Designing a minibinder against a LexA DNA-binding domain

This site asks a binder to cover nonpolar groups on helices and a neighbouring loop while accommodating the charged side chains and exposed backbone around them. The target is the LexA repressor DNA-binding domain-containing protein of an Afipia species.

Target sequence: MNATARTVQFGLTPRQQECLDAIKAHIATHHCAPTRGELADALGLRSKGHVNLMLASLEARGWIKVQPNAARAIVVLSKTDDDLSPAVEAALQAHCERTGERRADIINDAVMLFLDGVAYDGDDL

The binder has 63 residues and meets the target with two helices.

Starting sequence: SNMTRAELEAIWDRIMDRIKEEFEKISDEHEGNEELDEILYQAFKAIQLAFQKRILEILAAQQ

The predicted pose of the binder on its target:
Amino acid sequence: MNATARTVQFGLTPRQQECLDAIKAHIATHHCAPTRGELADALGLRSKGHVNLMLASLEARGWIKVQPNAARAIVVLSKTDDDLSPAVEAALQAHCERTGERRADIINDAVMLFLDGVAYDGDDL
Amino acid sequence: SNMTRAELEAIWDRIMDRIKEEFEKISDEHEGNEELDEILYQAFKAIQLAFQKRILEILAAQQ
Repeated sequence: MNATARTVQFGLTPRQQECLDAIKAHIATHHCAPTRGELADALGLRSKGHVNLMLASLEARGWIKVQPNAARAIVVLSKTDDDLSPAVEAALQAHCERTGERRADIINDAVMLFLDGVAYDGDDL
Repeated sequence: SNMTRAELEAIWDRIMDRIKEEFEKISDEHEGNEELDEILYQAFKAIQLAFQKRILEILAAQQ
């Protein structure tokens, strides 16, 4: 459903980056996501509980998605931003939260308005 | 007075590290309790999402 949805990505701490890199490496080698036990071993973490908290951080920061009911449910999210400036990104996100409009719809509308090159009066037919 | 995104994220990281340490201790004290680990995971994720939302609100207000 949301394969085309944009995700705001926040920076990662060095340890969080190490976790993301371990996930990517496992997928590249084994063609499936690692289990939490495999991640614990790769990162030297004590337990699945510690892995879960690391995964929660990566998910909240927009780098992965974790489906709680599947053993290999980690999906690495690709960056889909249009290289918008930080100020534009912040304004766009605030607007979307305020109005409930989808980010993609706003971007598409703005691009089409610009490309049409016509004087819009704010009246939509 | 206005904080940069990097400064806000650094504060966020420091706070979340402290919370993570406490959640890890609780998980370790109750090792093998999957129900508790799920509660801790969901709570930790919810806290992170709340900070993300607040950071974006602060940055939007500063423009």

All structures and outcomes here are computed, and none has been confirmed by experiment. Each variant makes its changes to the binder that is the running best, initially the starting design.

1. Per the model, p.Glu9Asn with p.Tyr41Ile probably lowers affinity sharply. Ile41 cannot make the tyrosine's hydrogen bond to target Glu59, and Asn9 leaves target Phe10 for Gly11. The binder also shifts on the site, so neither change can be blamed alone. The starting design stays.

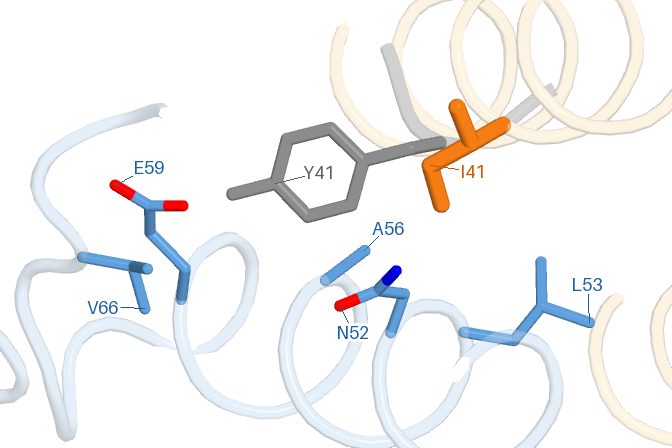
Close-up of p.Tyr41Ile, with the old side chain gray, the new one orange, and target residues including Asn52, Ala56 and Glu59 blue. Here and below, any dashes link polar atoms that lie close in one sampled model; only those that persist from model to model count as bonds in the text.

2. The p.Arg18Pro, p.Gln52Asn variant is set against the running best, and its predicted binding is superior. The shorter amide at binder position 52 still lies against target Phe10 and hydrogen-bonds to the Ala60 backbone, though it gives up the bond to the Arg61 backbone. Position 18 has no lasting target contact either way, so the contacts do not readily explain the gain. Both changes are carried forward.

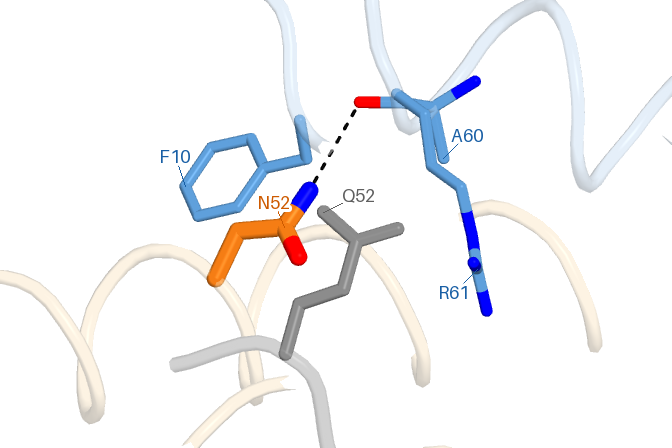
The p.Gln52Asn change beside target Phe10, Ala60 and Arg61.

3. After p.Asp28His and p.Tyr41Phe, the binder is predicted to bind far more loosely, and it cannot be placed reliably. Binder Asp28 had paired with target Arg46 and hydrogen-bonded to His50, while binder Tyr41 bonded to target Glu59. Removing both the carboxylate and the hydroxyl plausibly costs these links. Neither change is kept.

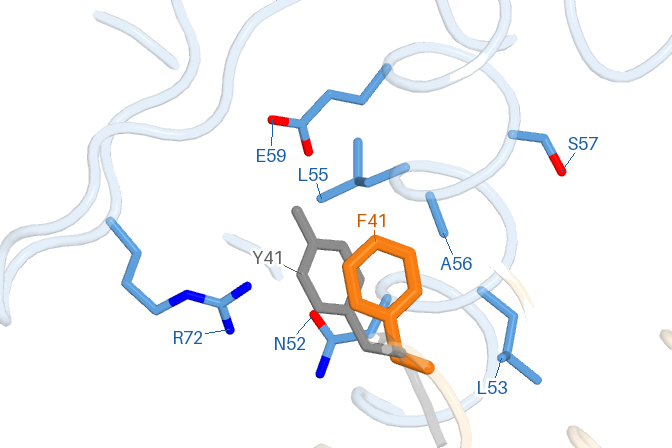
The p.Tyr41Phe change, laid onto the earlier pose, near target Asn52, Ala56 and Glu59.

4. Predicted affinity with p.Asp37Leu and p.Gln48Lys shows a steep decline from the running best, which stands. With no trustworthy pose, we have only the old contacts: binder Gln48 hydrogen-bonded to target Ser57 and rested on Ala60, and binder Asp37 grazed target Gly49 and Asn52. A lysine near target Arg61 may be unwelcome.

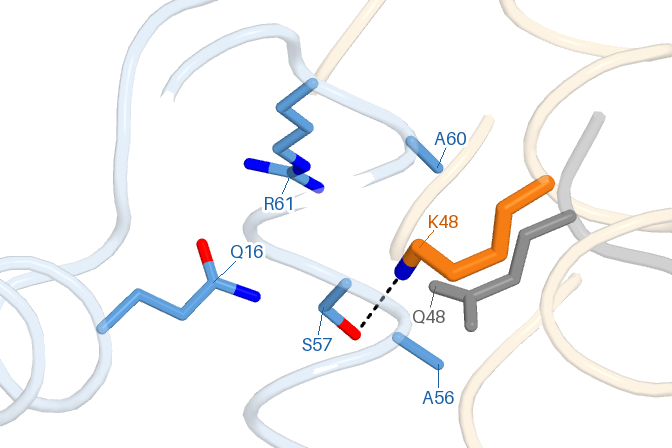
The p.Gln48Lys change with target Ser57, Ala60 and Arg61.

5. Per the model, combining p.Ile15Val, p.Leu40Val and p.Ala60Glu probably boosts affinity. Val15 has no steady partner on the target, Val40 only brushes target Leu53, and Glu60 just reaches target Arg6. Binder Trp12, however, picks up packing against target Phe10 and Ala60, so the benefit may be indirect. All three changes join the running best.

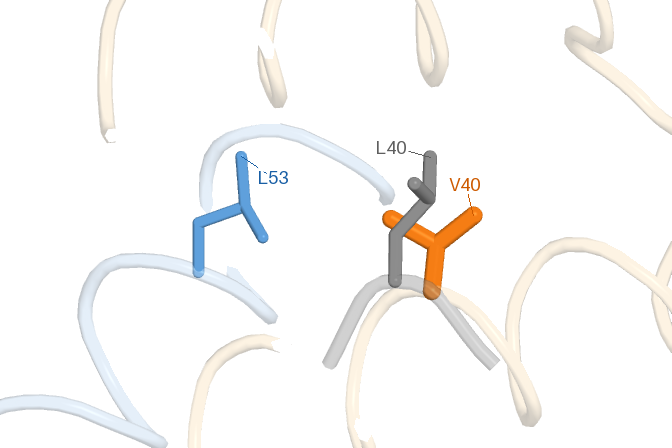
The p.Leu40Val change next to target Leu53.

6. Set against the running best, the p.Trp12Tyr, p.Phe44His, p.Asn52Ile variant is far inferior in predicted binding and is dropped. Tyr12 no longer reaches target Ala60, Ile52 forfeits the hydrogen bond to that residue's backbone, and His44 offers target Leu53 a more polar ring. Binder Arg5 and Leu56 also come off target Phe10. Any of these could contribute.

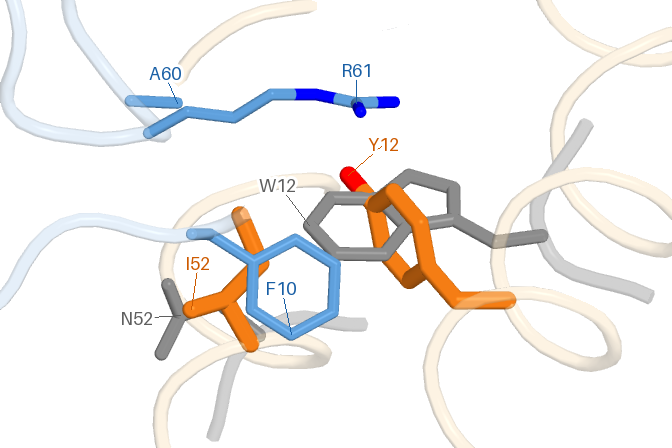
The p.Asn52Ile and p.Trp12Tyr changes with target Phe10, Ala60 and Arg61.

7. After p.Phe23Tyr and p.Asn52Leu, the binder is expected to bind much more loosely. Tyr23 still meets target Leu53 and Leu52 still meets target Phe10, but leucine has no amide for the target's Ala60 backbone, and binder Trp12 loses that alanine too. Packing alone seems insufficient at position 52, though the added hydroxyl at 23 may also cost something. The running best stays.

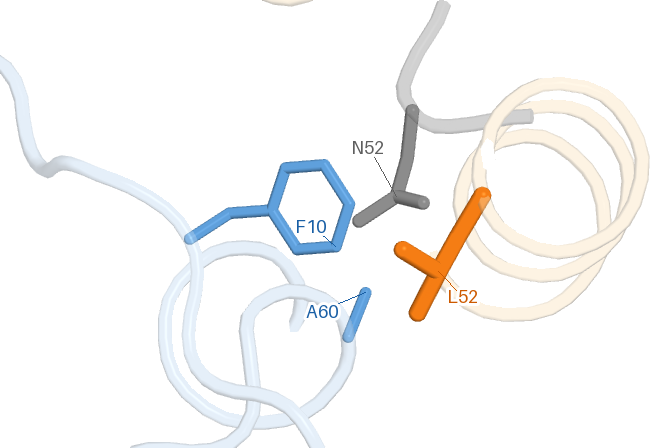
The p.Asn52Leu change beside target Phe10 and Ala60.

8. Modelled affinity for p.Phe44Leu with p.Asn52Gln falls far below the running best, so both are discarded. Leu44 touches target Leu53 and Ala56, and Gln52 keeps the backbone bond to target Ala60. The clearest loss is elsewhere: binder Trp12 leaves target Phe10, Ala60 and Arg61. The longer amide, now against Arg61, may compete with it for room.

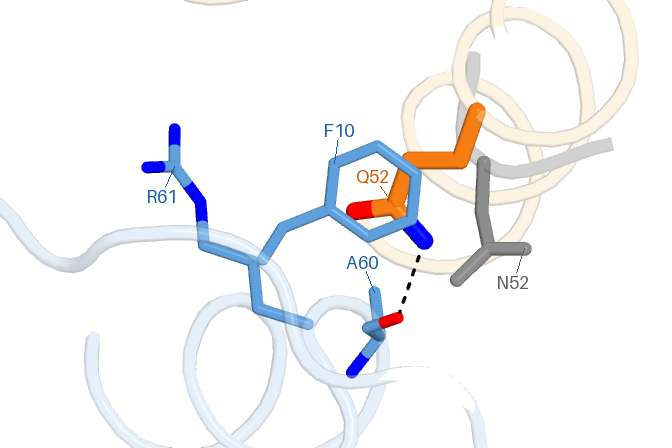
The p.Asn52Gln change with target Phe10, Ala60 and Arg61.

9. Per the model, p.Phe23Trp with p.Glu31Ile probably lowers affinity a great deal. Despite its size, Trp23 hardly reaches target Leu53, suggesting a poor fit, and Ile31 loses a glancing contact with target Ser47. The salt bridge from binder Glu38 to target Arg72 also goes. Neither change is retained.

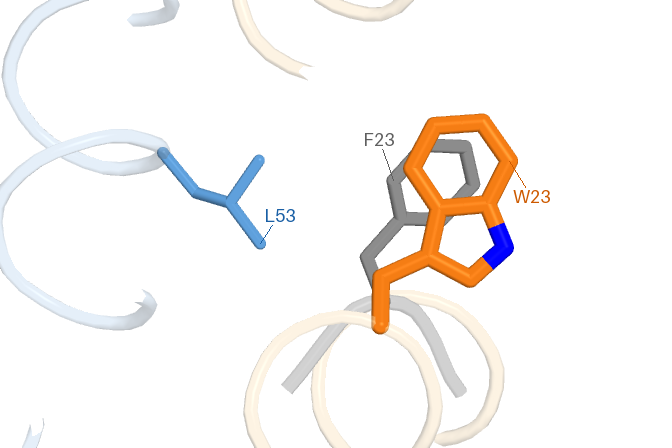
The p.Phe23Trp change next to target Leu53.

10. The p.Phe23Met, p.Glu24Gln, p.Asp28Asn variant is compared with the running best, and its computed binding is far inferior. Met23 and Gln24 keep their packing partners, but neutral Asn28 loses the salt bridge to target Arg46 and the hydrogen bond to His50. That points to the charge at 28, without isolating it. The variant is set aside.

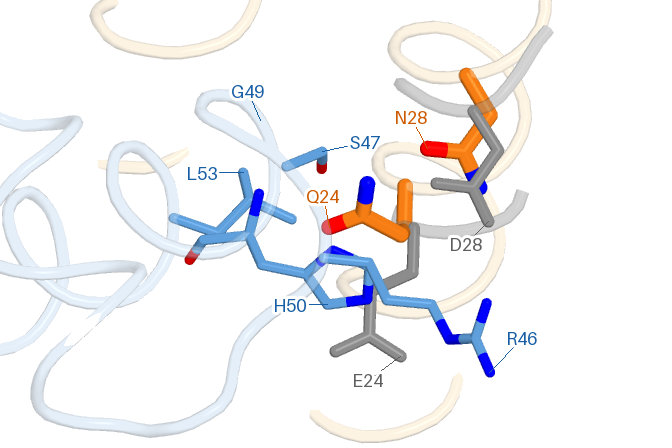
The p.Glu24Gln and p.Asp28Asn changes with target Arg46, His50 and Leu53.

11. After p.Arg5Thr, p.Asp28Glu and p.Phe44Tyr, the binder likely binds more loosely in the model, so the running best holds. Glu28 preserves the links to target Arg46 and His50, and Tyr44 covers target Leu53 and Ala56. Thr5 stays on target Phe10 but lacks arginine's hydrogen bond to the Gln9 backbone, a possible source of the decline.

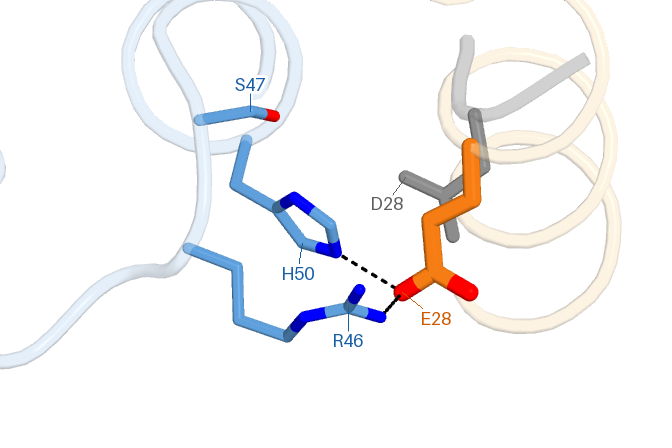
The p.Asp28Glu change with target Arg46, Ser47 and His50.

12. For p.Asp13Trp with p.Tyr41Gln, predicted affinity is far below the running best. Trp13 trades a salt bridge with target Arg61 for packing against Thr13, Gln16 and Arg61. Gln41 retains target Asn52 but loses Ala56 and Glu59. The extra packing apparently cannot repay these losses, and both changes are dropped.

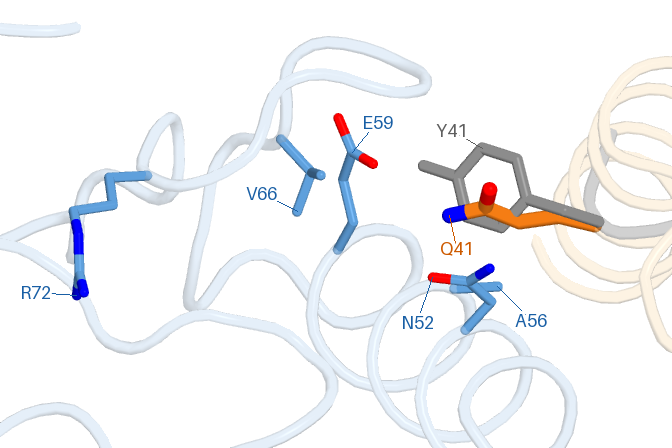
The p.Tyr41Gln change near target Asn52, Ala56 and Glu59.

13. Per the model, p.Asp13Glu with p.Lys45Met probably lowers affinity. Glu13 maintains the salt bridge to target Arg61, whereas Met45 touches target Glu59 with no charge to offer it. The missing ion pair is a reasonable suspect, although binder Arg5 and Trp12 also lose some packing. The running best is unchanged.

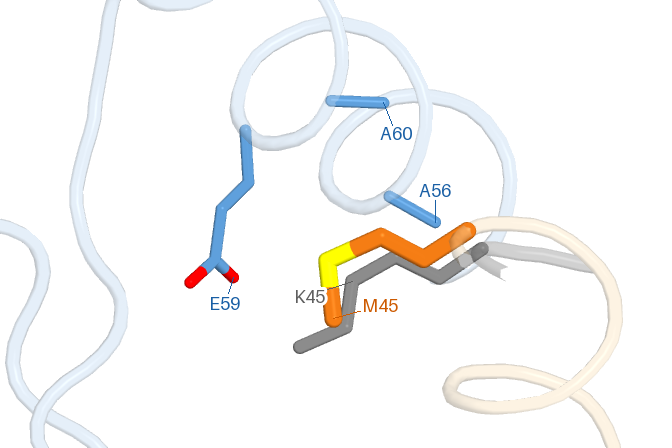
The p.Lys45Met change with target Ala56, Glu59 and Ala60.

14. Against the running best, the p.Trp12Arg, p.Phe44Tyr, p.Asn52Gln variant has far inferior predicted binding and is not kept. No dependable pose emerges. Binder Trp12 had covered target Phe10, Ala60 and Arg61, and arginine would replace its broad ring with a positive charge beside Arg61, though the other changes may share the blame.

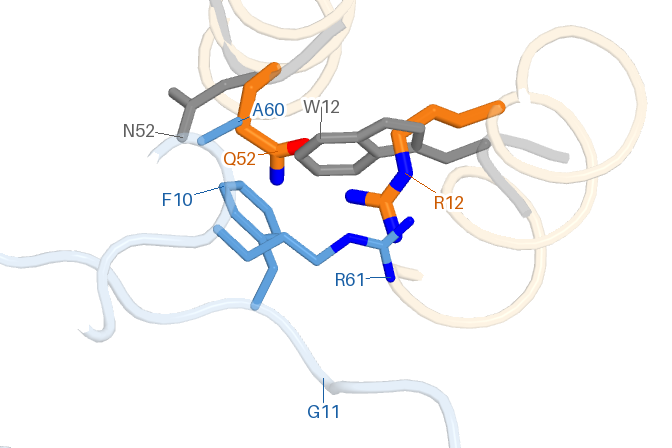
The p.Trp12Arg and p.Asn52Gln changes, laid onto the earlier pose, with target Phe10, Ala60 and Arg61.

15. After p.Glu31Lys and p.Ile55Val, the binder is predicted to bind more loosely. Val55 still contacts target Phe10, with one carbon fewer, and Lys31 brings a positive charge to the edge of target Arg46. Thinner packing or repulsion could be responsible, but the contacts change little. Neither change goes forward.

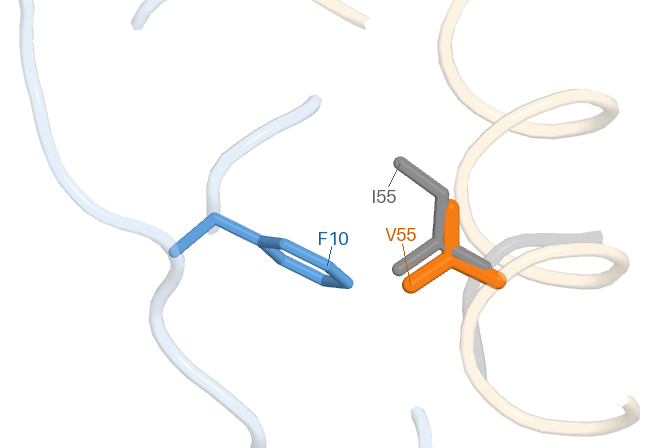
The p.Ile55Val change beside target Phe10.

16. Computed affinity with p.Asp37Leu and p.Lys45His declines sharply from the running best, which remains in place. Leu37 loses the hydrogen bond that aspartate now makes to target Asn52. His45 lies against target Ala56, Glu59 and Ala60 but forms no salt bridge, as expected of a mostly neutral side chain. Both polar losses may matter.

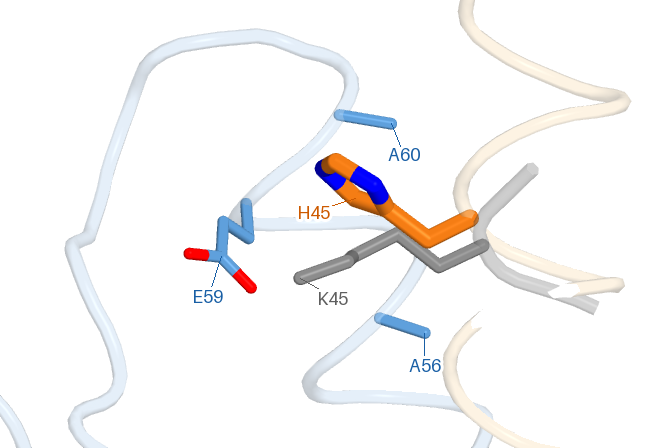
The p.Lys45His change with target Ala56, Glu59 and Ala60.

17. Per the model, p.Glu9Lys with p.Ser27Asn probably lowers affinity greatly. Lys9 gives up target Phe10 and the hydrogen bond to the Gly11 backbone, and sits near the like charge of target Arg61. The binder shifts, and a new bond from Asn27 to the backbone of target Gly49 apparently does not compensate. Both changes are dropped.

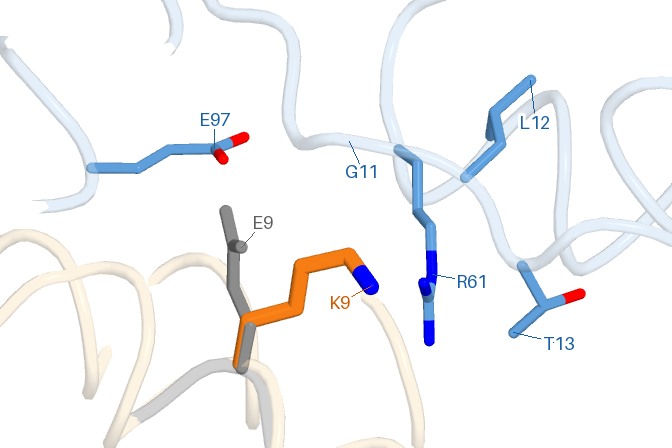
The p.Glu9Lys change, with the old binder laid onto the new pose, near target Gly11, Leu12 and Arg61.

The best design overall is variant 5, carrying p.Ile15Val, p.Arg18Pro, p.Leu40Val, p.Gln52Asn and p.Ala60Glu. It is predicted to bind far better than the start, with a confidently modelled interface.

Final sequence: SNMTRAELEAIWDRVMDPIKEEFEKISDEHEGNEELDEIVYQAFKAIQLAFNKRILEILEAQQ

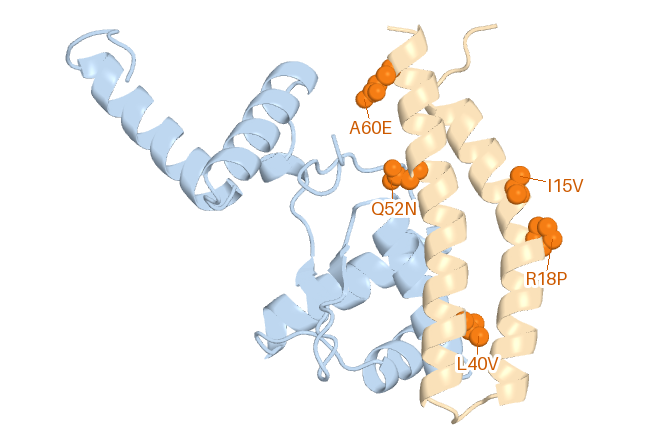
The final complex, with the target pale blue, the binder pale orange and side chains that differ from the start as orange spheres.

Since every variant combines changes, the preferences of single positions remain inferences. The predictions favor surrounding target Phe10 with binder Trp12, Ile55 and Leu56, while binder Arg5 and Glu9 pack there too and hydrogen-bond to the adjoining backbone. At binder position 52 they favor a short amide that reaches the backbone of target Ala60, and over target Leu53 they favor the plain rings of binder Phe23 and Phe44.

Around this packing, they favor matched charges: binder acids at 13, 28 and 38 for target Arg61, Arg46 and Arg72 respectively, and binder Lys45 for target Glu59. Binder Asp37, Tyr41 and Gln48 add hydrogen bonds to target Asn52, Glu59 and Ser57. The predictions argue against placing positive charge near the target's arginines, swapping the interface aromatics even for close relatives, and trading a salt bridge or hydrogen bond for nonpolar bulk.